# Designing a minibinder against a Legionellales cytochrome c domain-containing protein

The target is a cytochrome c domain-containing protein from Legionellales.

Target sequence: MKKFVLALILCAPPAIYAEENTTLVANTAMVCTACHGQEGNSTNPDWPNLAGQHPKYFVKQLKDMKNSNVRDAPTMKALAATLSEQDMDDLATYYAKMPLAQGRTPKEFLRRGELLYRGGDFSKRITACIACHGPKGTGNAQAGFPLLSGQHAAYTVLQLLAFKDGKRKNDLNHIMQDISSRMSQDDMEAVAHYIEGLH

Starting binder: MGFELFIELINRFKKNEELLKYQKEFIKNVIKEYEEEVGRKATAEDILLYFTGYGFFYSEEYLEEFEEYFDPEEYEEYLEEFEEFYDEL

Predicted complex (target, then binder):
């Protein structure tokens, strides 16, 4: 009978609104994909994967890069200057839903990288990464500690060096600066490659 | 050193009720994973050493080096401070 026609008129499907919202955020994200990849997995190991990153951390990094005093990132500063706070929140939510990157740890880094990540190095007074980033590198979304799992090793080394050198100082209470100051470059490479293989 | 950083982090969370709630939930989840791995109830000292990386994942030989490496009085102070937090979880 024709009574189902009235039901169709009264039931605007939620999927229409979800598709439009997803399309608008995806169009805003298209500028980002040139460097960070289609789903937030970059092909340049110097540029971070964004897929699965925690929104609080993501928004904080965009705001801090816009302010060059705490995180020096000239290219991202220029891009962040064009974003509203609503844009930053929308992008953070969009990338948080993307599948995590999966990397591999080369065999030569596995033993030293695992020891550093899970145990630190008491002789160098290097604190274990597990204390803030967790045993699987999932971070702490509410505390604003980033997801590390699957992140490019080269990017991780660049950030640890930036903390050590004072080019990045947007860390809570200088925690990452203090930790990185005790690491050699070989330590940074070992733990960064271990992190890339975390899942 | 690692104890100082971890205790400073906890004390910073105590200044924000919402952040403290989320950090307590994080620590409780890690304690659960730890206890499943080791097959026994964790003590505050177990978790302090686990989060600061001293001793849990290394041999007894590494633990002996750990004890030579820092001031027992300083360690006891950090352990006492962490025990107060741990008891409130």
């Amino acid at each position: 009978m024709k009574k189902f026609v009235l039901a169709l008129i009264l039931c605007a499907p939620p999927a229409i609104y979800a598709e439009e919202n997803t399309t608008l955020v995806a169009n805003t994200a298209m500028v980002c994909t040139a460097c960070h990849g289609q789903e937030g997995n970059s092909t340049n190991p110097d540029w971070p994967n964004l897929a699965g990153q925690h929104p609080k951390y993501f928004v904080k990094q965009l705001k801090d890069m816009k302010n060059s005093n705490v995180r020096d990132a000239p290219t991202m500063k220029a891009l962040a200057a064009t974003l509203s706070e609503q844009d930053m929140d929308d992008l953070a939510t969009y990338y948080a839903k993307m599948p995590l990157a999966q990397g591999r740890t080369p065999k030569e880094f596995l033993r030293r990288g695992e020891l550093l990540y899970r145990g630190g190095d008491f002789s160098k007074r290097i604190t274990a990464c597990i204390a803030c980033h967790g045993p699987k590198g999932t971070g702490n979304a509410q505390a604003g500690f980033p997801l590390l799992s699957g992140q490019h090793a080269a990017y991780t080394v660049l950030q640890l060096l930036a903390f050590k050198d004072g080019k990045r100082k947007n860390d809570l209470n200088h925690i990452m600066q203090d930790i990185s100051s005790r690491m050699s470059q070989d330590d940074m490479e070992a733990v960064a490659h271990y992190i890339e293989g975390l899942h | 050193m690692g104890f100082e950083l971890f205790i400073e982090l906890i004390n910073r969370f105590k200044k924000n009720e919402e952040l403290l709630k989320y950090q307590k939930e994080f620590i409780k989840n890690v304690i659960k994973e730890y206890e499943e791995e080791v097959g026994r109830k964790a003590t505050a000292e177990d978790i302090l050493l686990y989060f600061t990386g001293y001793g849990f994942f290394y041999s007894e030989e590494y633990l002996e080096e750990f004890e030579e490496y820092f001031d027992p009085e300083e360690y006891e102070e950090y352990l006492e401070e962490f025990e107060e937090f741990y008891d409130e979880l």

Every structure here, and every gain, loss or tie, is computed rather than measured.

## Design 1

Q: What does L19F + E65N do to the starting binder?

A: Predicted binding is about the same. Neither binder can be placed reliably on the target, so no contacts help us interpret these replacements in helices 2 and 4. The starting design remains the current lead.

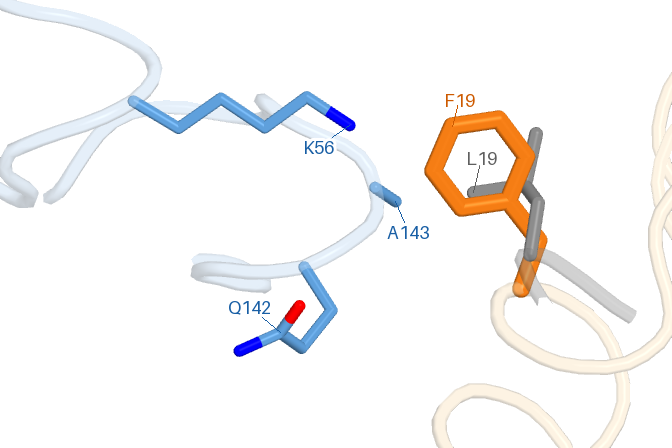
L19F near target Lys56, Gln142 and Ala143, with the old side chain gray, the new one orange and target residues blue. Each close-up shows one of several predicted models, with close polar atoms joined by dashes; a bond that most other predictions lack is treated as absent in the text.

## Design 2

Q: How does N11R + Y22G, in helices 1 and 2, fare?

A: Predicted binding is stronger, and the binder now takes a defined position. Its Arg11 makes no consistent target contact, while its Gly22 grazes target Gln142. Removing the bulky tyrosine may let helix 2 approach the target, though either replacement could be responsible. Both are carried forward.

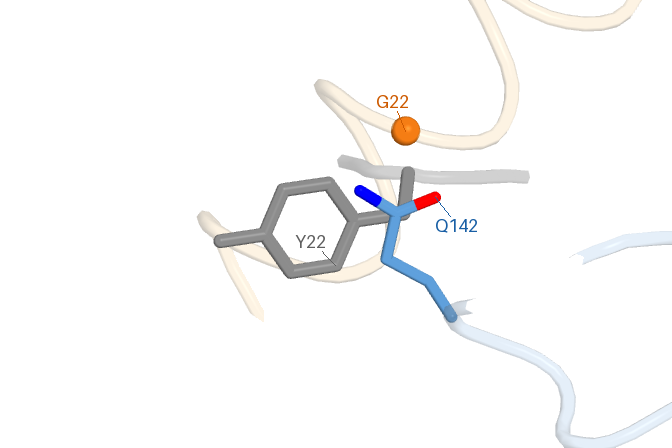
Y22G beside target Gln142.

## Design 3

Q: What follows from Q23Y + F57V?

A: Predicted affinity is higher. In helix 2, binder Gln23 hydrogen-bonds to target Asn140; Tyr23 instead bonds to the backbone of target Ala131 and rests against Phe145. Tyrosine suits such a site, offering both a hydroxyl and an aromatic face. In a binder loop, Phe57 lies against target Leu115 and Gly119, whereas the smaller Val57 meets Arg118. The two effects cannot be separated, and both replacements join the current lead.

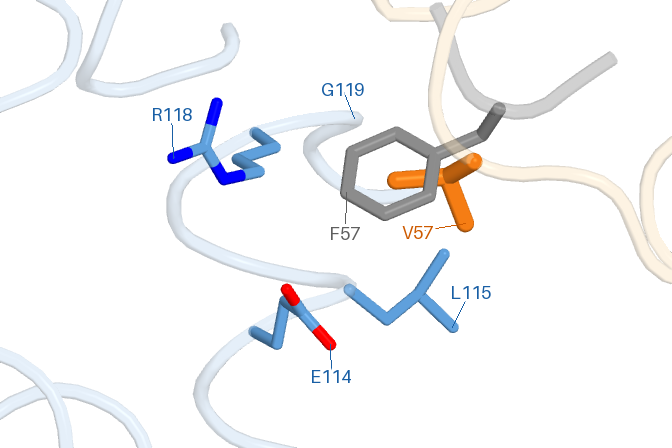
F57V with target Glu114, Leu115, Arg118 and Gly119.

## Design 4

Q: What happens with G2S, at the start of helix 1?

A: Computed binding goes down. Binder Gly2 only brushes target Phe122, while Ser2 packs against it and hydrogen-bonds to the backbone of target Gly119. Elsewhere, binder Leu9 loses target Thr127. The local contacts look better, so they do not explain the decline. Gly2 stays.

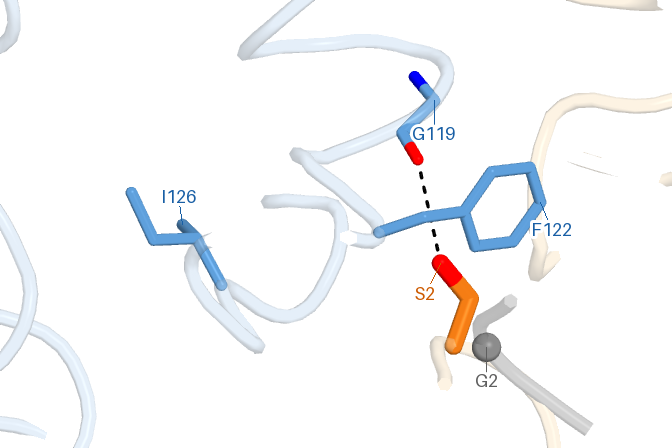
G2S with target Gly119, Phe122 and Ile126.

## Design 5

Q: How does the complex respond to the loop replacement F56A?

A: It is predicted to destabilize the complex. Binder Phe56 leans on target Glu114, but Ala56 only skims Arg118. Binder Arg12 and Leu19 gain contacts with target Asn173 and Ala143, respectively, while binder Leu9 again loses target Thr127. A methyl group may be a poor substitute for the ring in this version of the loop. The current lead stands.

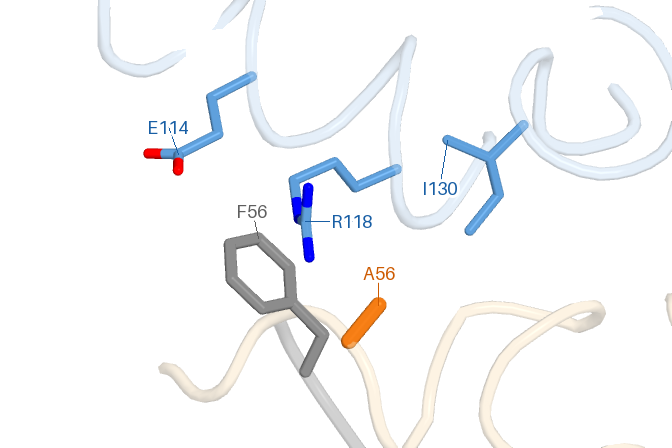
F56A with target Glu114, Arg118 and Ile130.

## Design 6

Q: What about G22Y + R40K, which restores a tyrosine to helix 2?

A: Predicted binding is weaker. Binder Gly22 lightly touches target Asn140, Gln142 and Ala143; Tyr22 bonds to the first through its own backbone and packs against the other two. Binder Arg12 and Leu19 also gain contacts, but binder Leu9, Phe26 and Glu65 lose target Thr127, His133 and Phe122, respectively.

Binder loop position 40 has no lasting contact either way. Together with design 2, this suggests that bulk at position 22 disturbs the wider fit, although neither design isolates it. The pair is dropped.

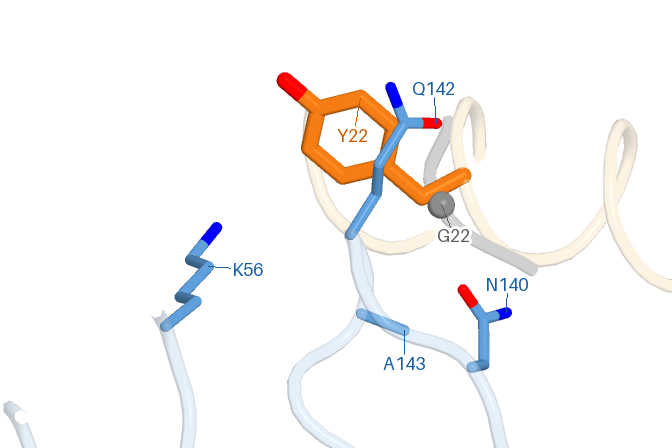
G22Y with target Lys56, Asn140, Gln142 and Ala143.

## Design 7

Q: Where does E18I + E33D, both in helix 2, take us?

A: Predicted affinity is lower. Binder Glu18 forms a salt bridge with target Lys56, which the nonpolar Ile18 cannot make; it merely grazes target Gln142. Shortening binder Glu33 to aspartate removes a faint contact with target Pro135, and binder Leu9 and Leu19 lose target Thr127 and Phe145. The missing charge pair is one plausible cause among several. Neither replacement is kept.

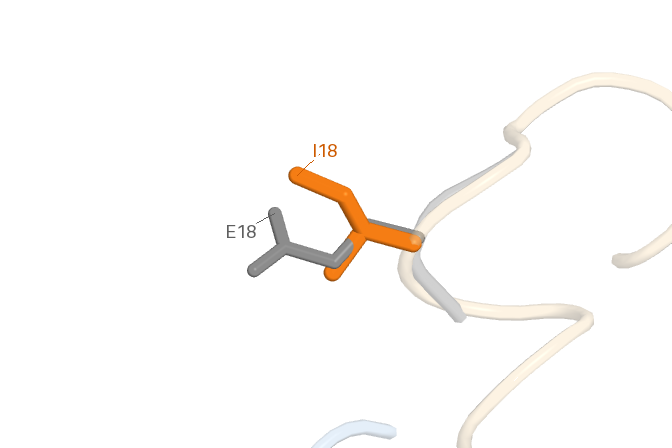
E18I, with the old binder laid onto the new pose and no target residue near enough to draw.

## Design 8

Q: What does L19K, a new charge in helix 2, do?

A: Computed binding is essentially unchanged. Binder Leu19 sits against target Phe145, whereas Lys19 lies along Ala143 and Leu172, probably using its hydrocarbon stem. Binder Arg12, Phe13 and Tyr62 gain contacts as Leu9 and Glu65 lose them, and these shifts may cancel out. The current lead keeps Leu19.

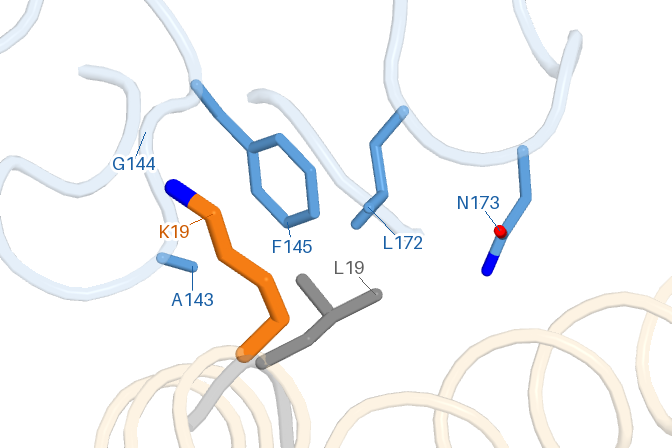
L19K with target Ala143, Phe145, Leu172 and Asn173.

## Design 9

Q: And F51L, in helix 3?

A: This replacement is predicted to strengthen binding. Binder Phe51 and Leu51 both contact target Ile130 and Ala131, so the smaller, branched side chain perhaps fits that nonpolar patch more comfortably. The gain comes although binder Leu9, Tyr50 and Glu65 lose target Thr127, Ile130 and Phe122, respectively. Losing the Leu9 contact is therefore a poor explanation for the earlier declines. Leu51 enters the current lead.

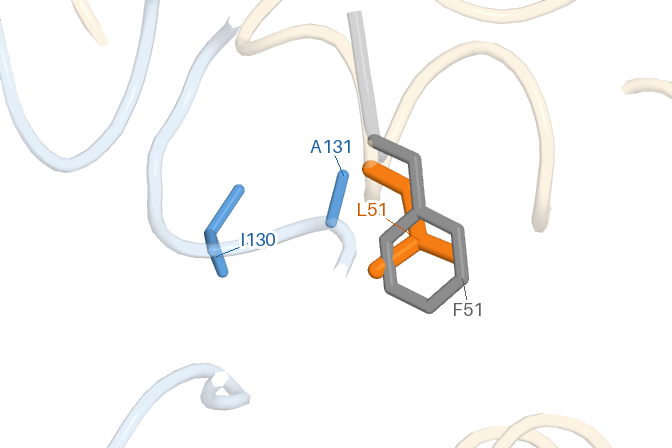
F51L beside target Ile130 and Ala131.

## Design 10

Q: What comes of L5W + F56E?

A: Predicted binding is much weaker. In helix 1, binder Leu5 rests on target Arg125, while the larger Trp5 meets Thr127 and Arg182. Binder Phe56 contacts target Arg118, but Glu56 finds no steady partner, and neighboring binder Val57 loses target Leu115. New contacts from binder Arg12, Tyr54 and Phe66 do not compensate. Tryptophan's bulk, repulsion between the new glutamate and target Glu114, or both might be responsible. Both replacements are discarded.

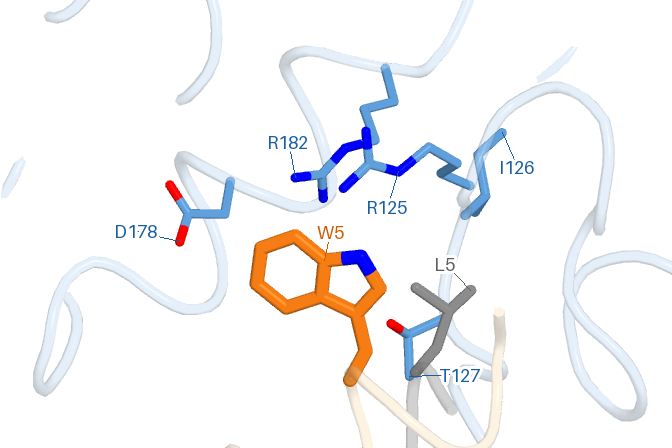
L5W with target Arg125, Thr127, Asp178 and Arg182.

## Design 11

Q: How does E25N, in helix 2, compare with the current lead?

A: Computed binding goes up. Binder Glu25 simply packs against target Gln142. Asn25 preserves that contact and adds hydrogen bonds to target Asn140 and Gln142. An amide can both donate and accept hydrogen bonds, whereas a carboxylate only accepts, which likely makes asparagine the better partner for this polar patch. Asn25 is retained.

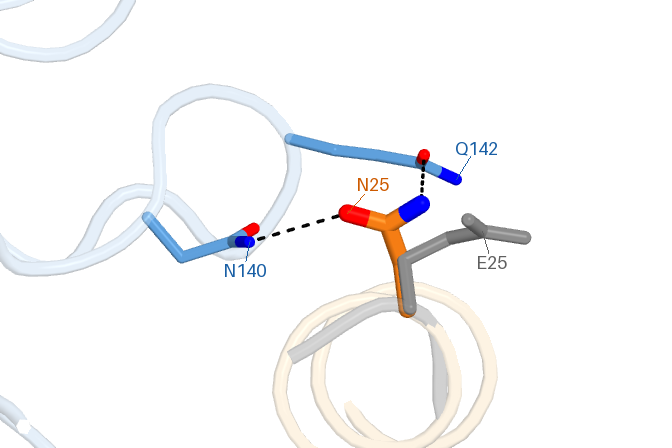
E25N beside target Asn140 and Gln142.

## Design 12

Q: What is the effect of S59G, in the loop before helix 4?

A: Predicted affinity is far lower. Neither Ser59 nor Gly59 of the binder consistently touches the target. Yet binder Asn25 loses its hydrogen bond to target Asn140, binder Leu51 leaves target Ile130, and binder Gly53 loses its backbone hydrogen bond with target Arg118. Glycine's flexibility may loosen the loop and unsettle the wider interface. The replacement is dropped.

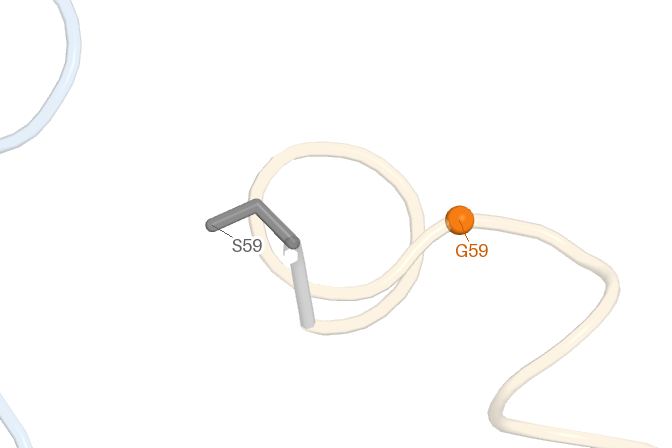
S59G, with the old binder laid onto the new pose and no target residue within drawing range.

## Design 13

Q: In the same loop, what does F56T + S59D bring?

A: The pair is predicted to stabilize the complex. Binder Thr56 only brushes target Arg118, where Phe56 packs, and binder Asp59, like serine, has no steady partner. Elsewhere, binder Phe26, Val57 and Tyr58 gain target His133, Glu114 and Gly119, respectively, although the salt bridge from binder Glu18 to target Lys56 disappears.

The loop may settle into a better shape. Neither replacement can take sole credit, but a ring at position 56 is evidently dispensable here. This becomes the current lead.

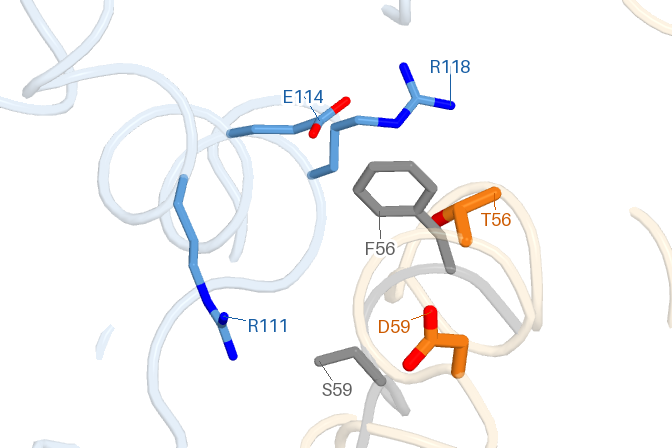
F56T + S59D with target Arg111, Glu114 and Arg118.

## Design 14

Q: What happens with T52K, in helix 3?

A: Computed binding goes down sharply. Binder Thr52 lightly touches target Arg118 and Gly119, but with Lys52 the binder has no reliable placement. A long, positive side chain could crowd this spot or repel the arginine, though there are no new contacts to confirm that. Thr52 stays.

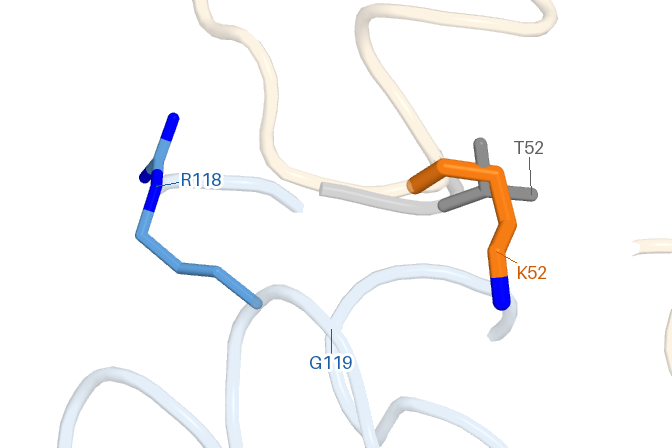
T52K laid onto the earlier design's pose, beside target Arg118 and Gly119.

## Design 15

Q: How does E68K + Y69N, in the loop after helix 4, turn out?

A: Predicted affinity is about level. Neither position engages the target before or after. Binder Asp59 and Glu61 gain salt bridges with target Arg111, and Asp59 also meets target Leu115. Meanwhile, binder Val57 and Tyr58 lose target Leu115, and Val57 also loses target Glu114. The new charge pairs may simply offset the lost packing. Neither replacement is adopted.

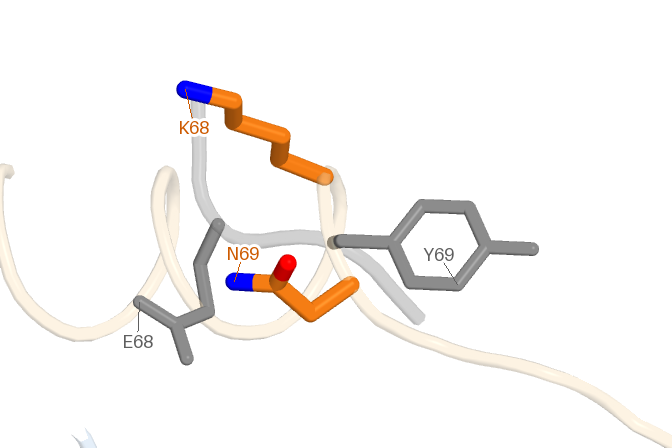
E68K + Y69N, with no target residue close enough to draw.

## The resulting binder and what the target wants

Design 13 is the best overall, with predicted binding far stronger than at the start. It carries N11R + Y22G + Q23Y + E25N + F51L + F56T + F57V + S59D.

Final binder: MGFELFIELIRRFKKNEELLKGYKNFIKNVIKEYEEEVGRKATAEDILLYLTGYGTVYDEEYLEEFEEYFDPEEYEEYLEEFEEFYDEL

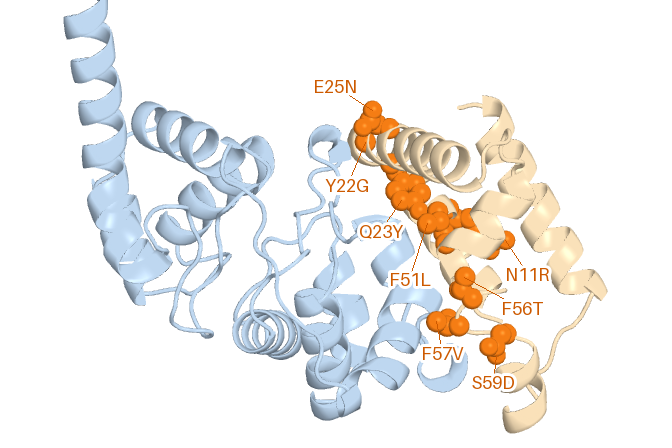
The final complex, with the target pale blue, the binder pale orange and side chains that differ from the start as orange spheres.

The predictions favor aromatic binder residues, Phe6, Phe13, Tyr23 and Phe26, over the target surface around Ala131, Cys132 and Phe145. Beside them, leucine is preferred to phenylalanine at binder position 51, and asparagine at position 25 suits target Asn140 and Gln142.

Along the target's Glu114 to Gly120 stretch, the modelled binder uses Val57 and Tyr58 for packing, with hydrogen bonds from Gly53 and Tyr58 to the target backbone. Matching charges complete the interface: binder Glu4 and Glu8 pair with target Arg125, and binder Arg12 with target Asp178.

Within the binder, the predictions also favor glycine at positions 2 and 22, and Thr56 together with Asp59. They argue against lysine at 52, alanine at 56 and glycine at 59. Tryptophan at 5, isoleucine at 18, tyrosine at 22 and glutamate at 56 are suspect too, though each is assessed only alongside another replacement.